# Variants of a nanobody against a bacterial iron-only hydrogenase system regulator

The starting design is a 120-residue nanobody (VHH) that meets its target, a bacterial iron-only hydrogenase system regulator, with all three CDR loops. All structures and outcomes described here are computed predictions, not experimental measurements.

Target: MEQDEMDSRVAVASIIVEEPDSVAELNDILHEYRDHIIGRMGLPYRERDIFIISVAMDGPQSVISAMTGKIGQLAGVSAKTAYSNV

Starting design: ELQLVESGGGLVQAGGSLTVSCAASGRLDNIWFLGWSRQAPGKERELVAGIFAGGRTYYADTVKGRFTISRDNAKNTLYLQMNSLKPEDTAMYYCAAIMANPNYNIEFYWGQGTQVTVSG

Co-folded model of the target and the binder:
Amino acid sequence: MEQDEMDSRVAVASIIVEEPDSVAELNDILHEYRDHIIGRMGLPYRERDIFIISVAMDGPQSVISAMTGKIGQLAGVSAKTAYSNV
Amino acid sequence: ELQLVESGGGLVQAGGSLTVSCAASGRLDNIWFLGWSRQAPGKERELVAGIFAGGRTYYADTVKGRFTISRDNAKNTLYLQMNSLKPEDTAMYYCAAIMANPNYNIEFYWGQGTQVTVSG
């Protein structure tokens, strides 16, 4: 019954991790937003020493932006989000 | 299940050297990074050194030039050679792994730790 449901968006956050020191905090952030995560996938890519994460979300754009903003502030971590049109 | 078992800690004089070892067993196939974290009394845990799956090494600025990481893939054992030790290196040293779990989530694992104490 929250305002959130009327403003909710579906999105995919694409996350690239290059810095291992940031992973513990990254996991804490993902856990904080877990109620809005409908699916995710992580792939360690040894050829380039990166960890690739894709996170599907459903929630208010403010919530999605808050999560990706926190993640993007971590050293050696980048995030970009694609939103659905619906 | 991934298991990480540390050994080799002890008491050493400032300026001395020590090697700690980490034996890894269990599910090893999605490890991205295998390394060492440490936690000194009253301080937060920090990642110190390690090896990516592709072989590239990582060192925190505080240990560059003094610590050397190496791996024996046949024994699944990670070694940290610590030279020119200082009292501020005193900490519990934890073997740490970053990997994808079976549900494809990134996870951080630690062993039980081995104490390194640098006196003088």
């Amino acid at each position: 019954m929250e305002q959130d449901e009327m403003d909710s968006r579906v999105a995919v956050a694409s996350i690239i991790v290059e810095e291992p020191d940031s992973v513990a905090e990254l996991n804490d952030i993902l856990h904080e937003y877990r109620d809005h995560i409908i699916g995710r996938m992580g792939l360690p890519y040894r050829e380039r020493d990166i960890f690739i994460i894709s996170v599907a979300m459903d929630g208010p754009q403010s919530v999605i932006s808050a999560m990706t903003g926190k993640i993007g502030q971590l050293a050696g971590v980048s995030a970009k989000t694609a939103y659905s049109n619906v | 299940e991934l298991q990480l078992v540390e050994s080799g800690g002890g008491l050493v004089q400032a300026g001395g050297s020590l090697t700690v070892s980490c034996a890894a067993s269990g599910r090893l196939d999605n490890i991205w990074f295998l390394g060492w974290s440490r936690q000194a009394p009253g301080k937060e845990r920090e990642l110190v050194a390690g090896i990516f799956a592709g072989g590239r090494t990582y060192y925190a600025d505080t240990v560059k030039g003094r610590f050397t990481i190496s791996r024996d893939n046949a024994k699944n054992t990670l070694y940290l050679q610590m030279n020119s030790l200082k009292p501020e290196d005193t900490a519990m040293y934890y073997c740490a792994a970053i990997m994808a779990n079976p549900n494809y989530n990134i996870e951080f694992y630690w062993g039980q730790g081995t104490q390194v104490t640098v006196s003088g």

Numbering is sequential along each chain. In CDR1, Trp32 lies among target residues including Val17, Pro20, Pro44 and Phe51. CDR2 faces the target's Glu19, Pro20 and Asp49. CDR3 spans helical target residues, such as Val23 and Asn27, and the strand carrying Arg40 and Gly42. Each mutant is made from, and compared with, the best design so far, called the template.

## The polar contacts of CDR3 and CDR2

Asn105Glu replaces a CDR3 amide that touches and hydrogen-bonds to target Arg40. The edit is predicted to be advantageous, and the mutant becomes the template. Glu105 stays against Arg40 without the hydrogen bond, and binder Tyr58 loses its bond to target Glu19. A negative charge on a long, flexible side chain may suit the arginine, although this model shows no salt bridge.

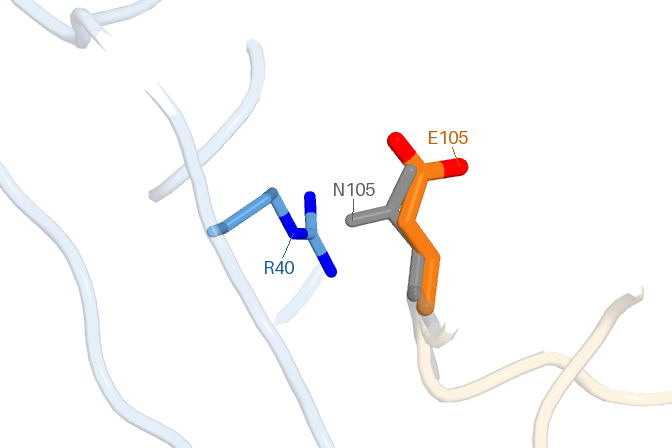
Asn105Glu beside target Arg40, with the old side chain in gray, the new one in orange and target residues in blue. Throughout, dashed lines are the polar contacts of just the one model drawn; a bond that most other predictions lack is treated as absent in the text.

Gly54Ser adds a side chain where CDR2 only grazes target Asp49. Predicted affinity is higher, and the edit is carried forward. Ser54 hydrogen-bonds to Asp49, so the gain probably comes from giving the carboxylate a hydroxyl partner.

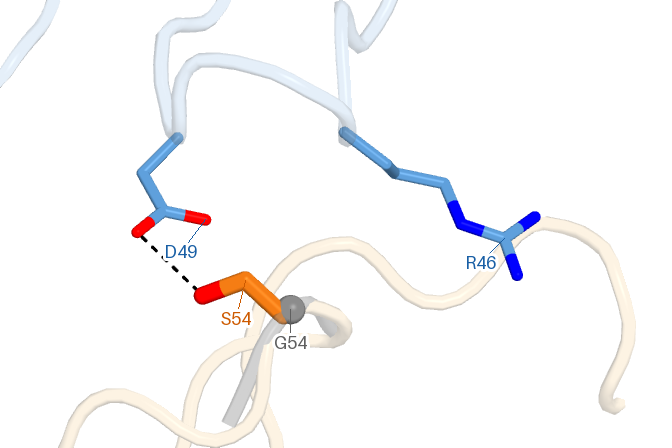
Gly54Ser with target Arg46 and Asp49.

Tyr58Lys exchanges a CDR2 ring that rests on target Pro20 and now hydrogen-bonds to Asp21. It is predicted to be tolerated, with no clear gain, and the template stands. Lys58 keeps the proline contact and forms salt bridges with target Glu19 and Asp21. These may only repay the loss of the ring and the cost of drawing charges out of water.

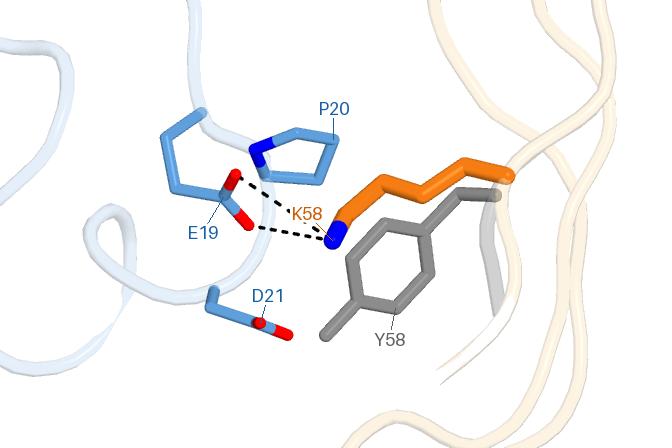
Tyr58Lys with target Glu19, Pro20 and Asp21.

## The nonpolar surface around target Phe51

Trp32Gly removes the CDR1 indole, which contacts target Val17, Glu18, Pro20, Pro44, Asp49, Ile50 and Phe51 and hydrogen-bonds to the Ile50 backbone. The mutant is predicted to bind worse and is set aside. Gly32 merely brushes target Pro44, Arg46 and Phe51. New interactions elsewhere, including a salt bridge from binder Glu105 to target Arg40, apparently cannot replace the broad aromatic surface.

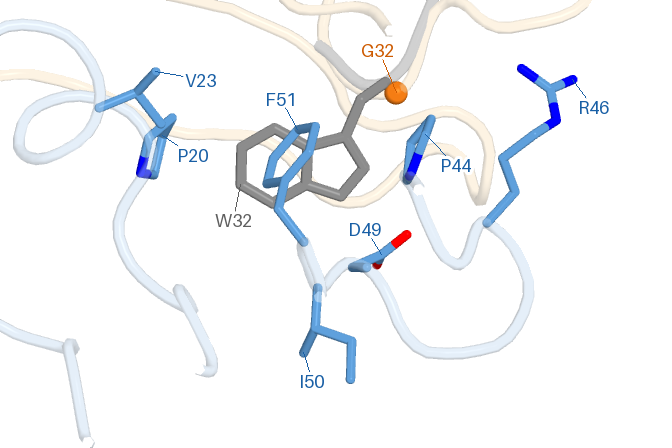
Trp32Gly among target residues including Pro20, Pro44, Ile50 and Phe51.

Ile106Val shortens a CDR3 residue that lies against target Val23, Phe51 and Ile53 and bonds through its backbone to Asn27. The modelled interaction gets weaker, so isoleucine stays. Val106 retains all these partners, leaving no lost contact to explain the result, though it may fill the space less snugly.

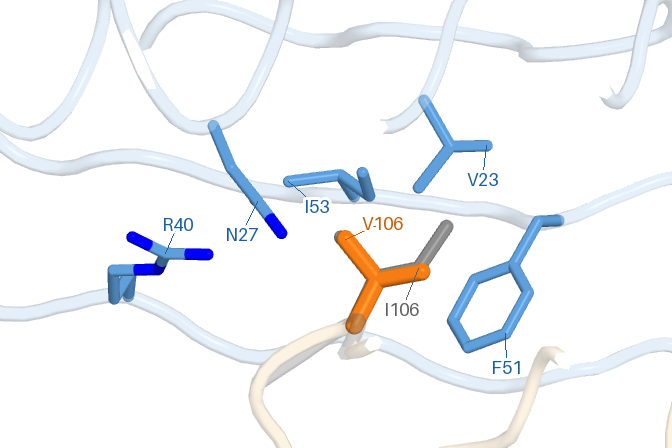
Ile106Val with target Val23, Asn27, Arg40, Phe51 and Ile53.

## Around target Asp49 and Arg40

Ser54Thr adds a methyl group to the CDR2 residue hydrogen-bonded to target Asp49. The edit is predicted to be helpful and joins the template. Thr54 keeps the bond while settling against target Glu47 and Asp49, which suggests a closer fit. New hydrogen bonds also link the binder's Ile31 backbone to target Arg46, and binder Arg56 to the target's Glu18 backbone.

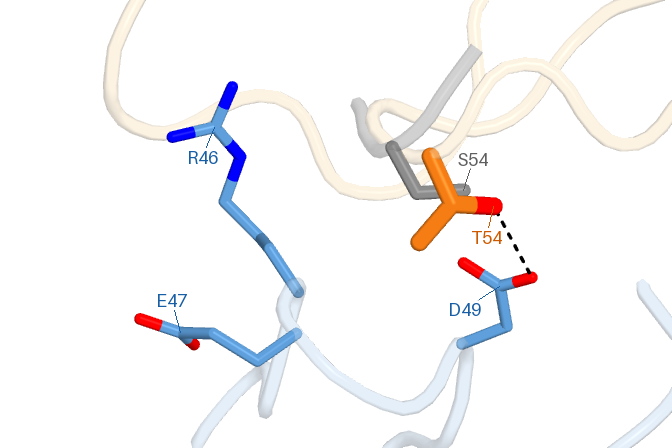
Ser54Thr with target Arg46, Glu47 and Asp49.

Glu105Trp puts a large aromatic group in place of the acid touching target Arg40. Predicted affinity is lower, and glutamate is retained. Trp105 reaches target Leu30 as well as Arg40, while binder Arg56 loses its bond to target Glu18. The added nonpolar contact seems a poor trade for a complementary charge.

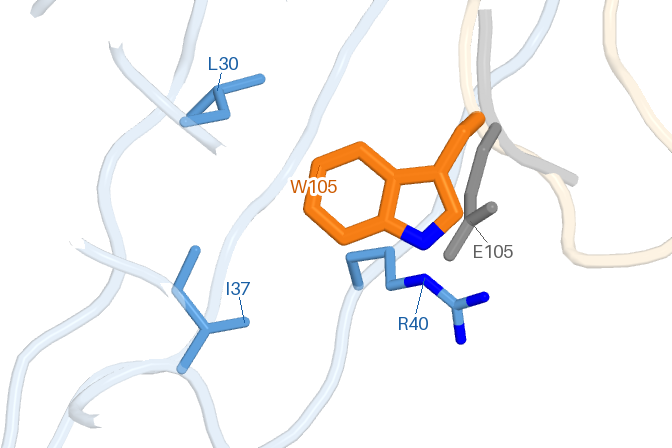
Glu105Trp with target Leu30, Ile37 and Arg40.

Glu105Asp keeps the charge beside target Arg40 on a shorter side chain. It is predicted to be harmful and is not adopted. Asp105 forms a salt bridge with Arg40, so the contacts do not account for the decline. Glutamate's extra reach may allow a more comfortable loop geometry.

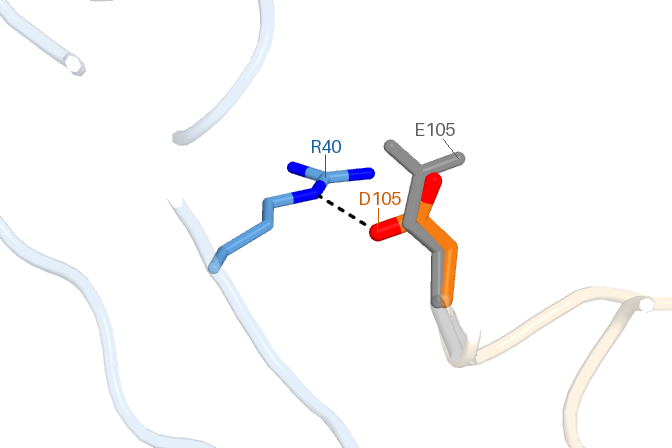
Glu105Asp beside target Arg40.

## The helical patch and target Arg46

Ile98Leu moves the branch point of a CDR3 side chain touching target Pro20 and Val23. The mutant is predicted to bind worse, leaving the template unchanged. Leu98 touches the same residues, but despite some gains elsewhere, the backbone hydrogen bond between binder Tyr104 and target Gly42 disappears. The altered shape may shift CDR3 on the strand.

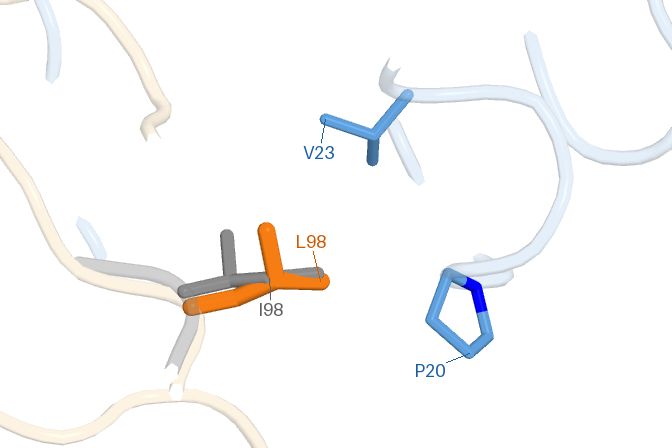
Ile98Leu with target Pro20 and Val23.

Ala53Tyr enlarges a CDR2 residue in contact with target Arg46. The edit is predicted to be harmless but offers no advantage, so alanine remains. Tyr53 finds no partner beyond Arg46, and binder Ile31 loses its backbone bond to that arginine. There appears to be room for a ring but little use for one.

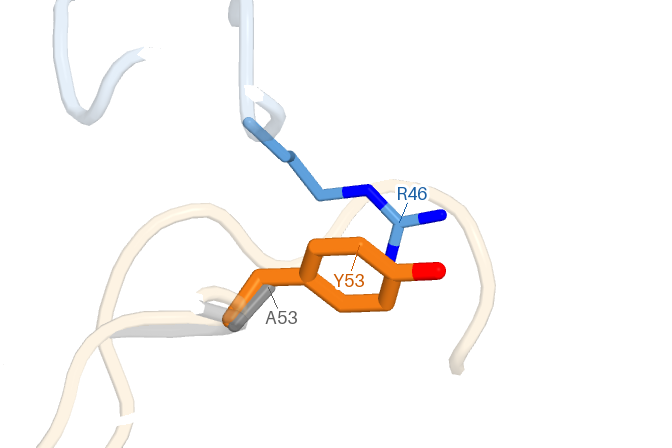
Ala53Tyr beside target Arg46.

Tyr58Lys+Phe108Leu replaces two binder rings, the first lying against target Pro20 and Asp21 and the second, in CDR3, against target Val23 and Ala24. The modelled interaction gets stronger, and both edits enter the template. Lys58 forms salt bridges with target Glu19 and Asp21, and Leu108 keeps the phenylalanine's partners. Binder Ile98 gains contact with target Phe51, while the binder's Asp29, Leu47 and Arg56 lose interactions. Tyr58Lys alone is neutral on an earlier template and Phe108Leu is not tested alone, so the credit belongs to the pair.

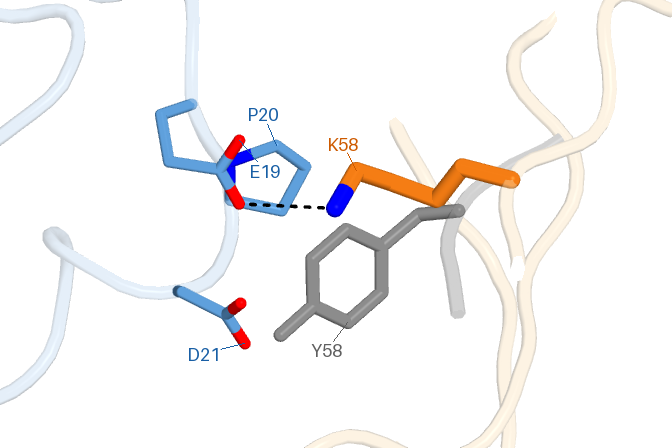
The Tyr58Lys edit with target Glu19, Pro20 and Asp21.

Ile98Leu is applied to this template, where the isoleucine touches target Phe51 as well as Pro20 and Val23. It is predicted to be severely damaging and is dropped. Leu98 misses Phe51, binder Tyr104 again loses its bond to target Gly42, and binder Leu108 parts from target Ala24. The larger penalty may reflect the fuller fit that isoleucine has here.

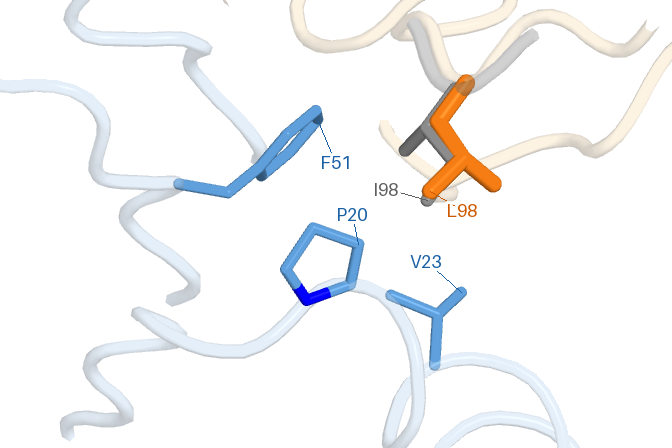
Ile98Leu with target Pro20, Val23 and Phe51.

## The target's strands and their connecting loop

Ala100Thr enlarges a CDR3 residue that only skims target Gly42, Pro44 and Phe51. Predicted affinity is about the same, and the template is kept. Thr100 meets those residues more closely, but binder Tyr104 loses contact with target Met41, and the effects may cancel.

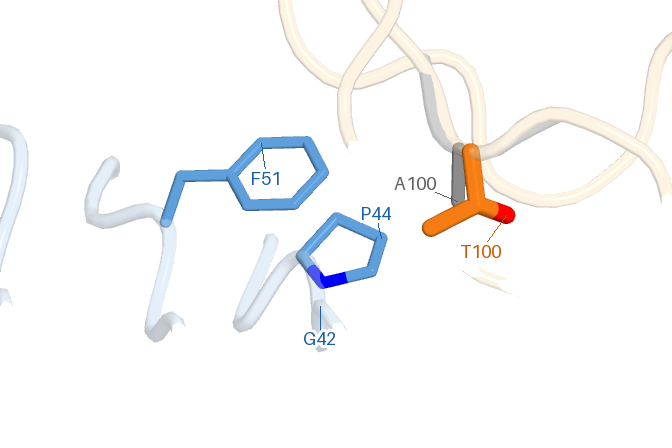
Ala100Thr with target Gly42, Pro44 and Phe51.

Ile106Phe introduces a ring where the binder meets target Val23, Phe51 and Ile53. The mutant is predicted to bind far worse and is discarded. Phe106 additionally lies against target Asn27 and Leu30, but its backbone hydrogen bond switches from Asn27 to Arg40, and binder Ile31, Thr54 and Tyr104 lose interactions. Together with the valine result, this suggests a site fitted to isoleucine, where extra bulk displaces the binder.

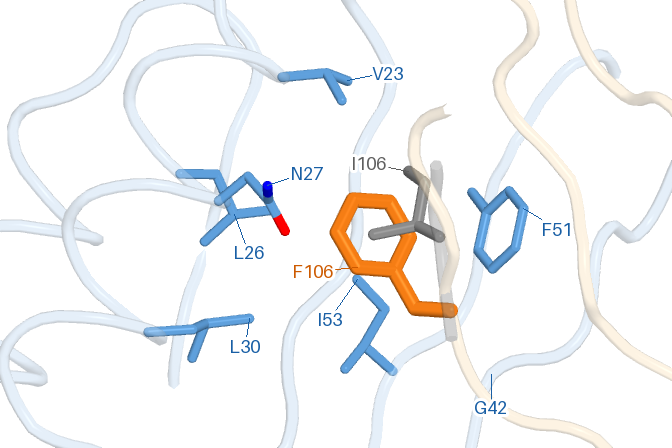
Ile106Phe among target residues including Val23, Asn27, Leu30, Phe51 and Ile53.

Trp32His substitutes a smaller, more polar ring for the indole that spans target Val17, Pro20, Pro44 and Asp49 to Phe51. The modelled interaction gets much weaker, so tryptophan stays. His32 touches target Arg46, Asp49, Ile50 and Phe51, but gives up Val17, the prolines and the Ile50 backbone bond. As with glycine, the likely cause is the loss of nonpolar coverage and a well-placed hydrogen-bond donor.

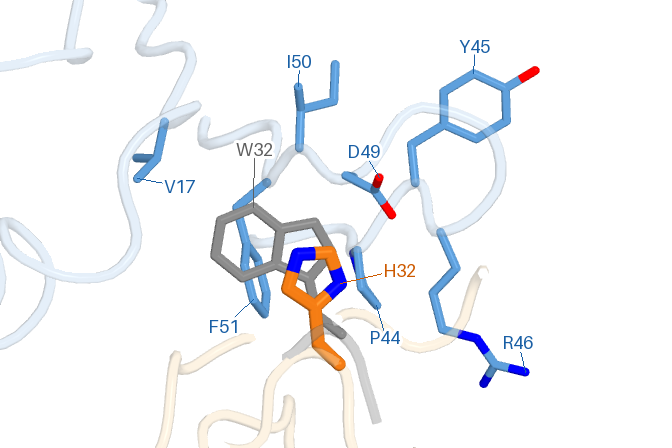
Trp32His among target residues including Val17, Pro44, Arg46, Ile50 and Phe51.

Ala53Asp places an acid where the binder's alanine touches target Arg46. The edit is predicted to be damaging and is not kept. Asp53 forms a salt bridge with Arg46, while binder Ile98 loses target Phe51. Since tyrosine is tolerated here, the cost of desolvating a charge is a likelier cause than size.

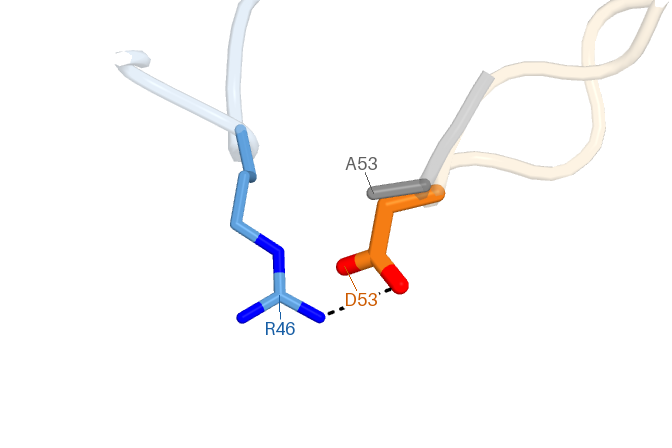
Ala53Asp beside target Arg46.

Tyr104Leu changes the CDR3 residue that rests on target Met41 and pairs with the Gly42 backbone. Predicted binding is essentially unchanged, and the template keeps tyrosine. Leu104 preserves both interactions, suggesting that backbone pairing matters more here than the ring.

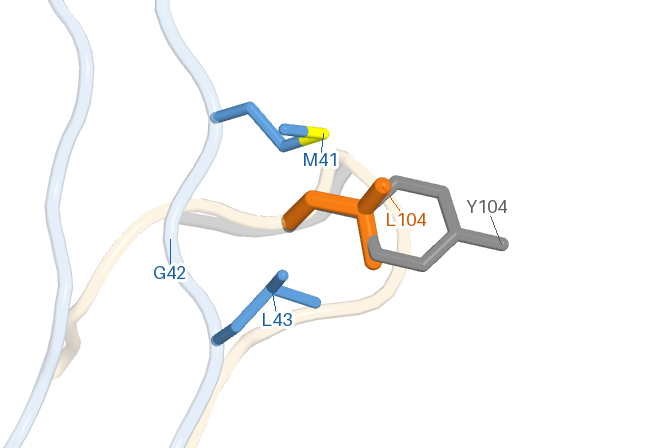
Tyr104Leu with target Met41, Gly42 and Leu43.

## The whole interface

The best design overall is Gly54Thr+Tyr58Lys+Asn105Glu+Phe108Leu, which is predicted to bind far better than the starting design. In its final model, Glu105 also forms a salt bridge with target Arg40.

Final design: ELQLVESGGGLVQAGGSLTVSCAASGRLDNIWFLGWSRQAPGKERELVAGIFATGRTKYADTVKGRFTISRDNAKNTLYLQMNSLKPEDTAMYYCAAIMANPNYEIELYWGQGTQVTVSG

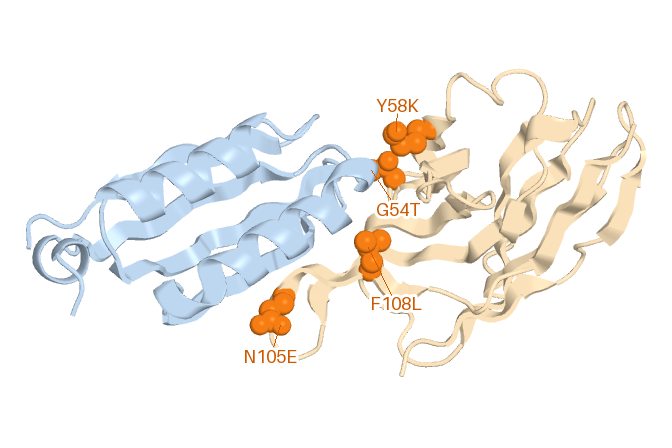
The final complex, with the target in pale blue, the binder in pale orange and side chains that differ from the start as orange spheres.

The predictions favor a closely fitted nonpolar core, in which binder Trp32, Ile98 and Ile106 cover the target surface around Pro20, Val23 and Phe51. They argue against shrinking the tryptophan, changing the branching at position 98, or making position 106 smaller or larger. Binder position 104 accepts tyrosine or leucine, both of which keep the backbone bond to target Gly42, and position 100 accepts alanine or threonine.

Around this core, the predictions favor a small hydroxyl residue at binder position 54, preferably threonine, facing target Asp49, and glutamate at 105 facing target Arg40. Lysine at 58, near target Glu19 and Asp21, is favored in combination with leucine at 108, against target Val23 and Ala24. Aspartate at binder position 53 or 105 and tryptophan at 105 are best avoided: each adds a salt bridge or a contact, yet lowers predicted affinity.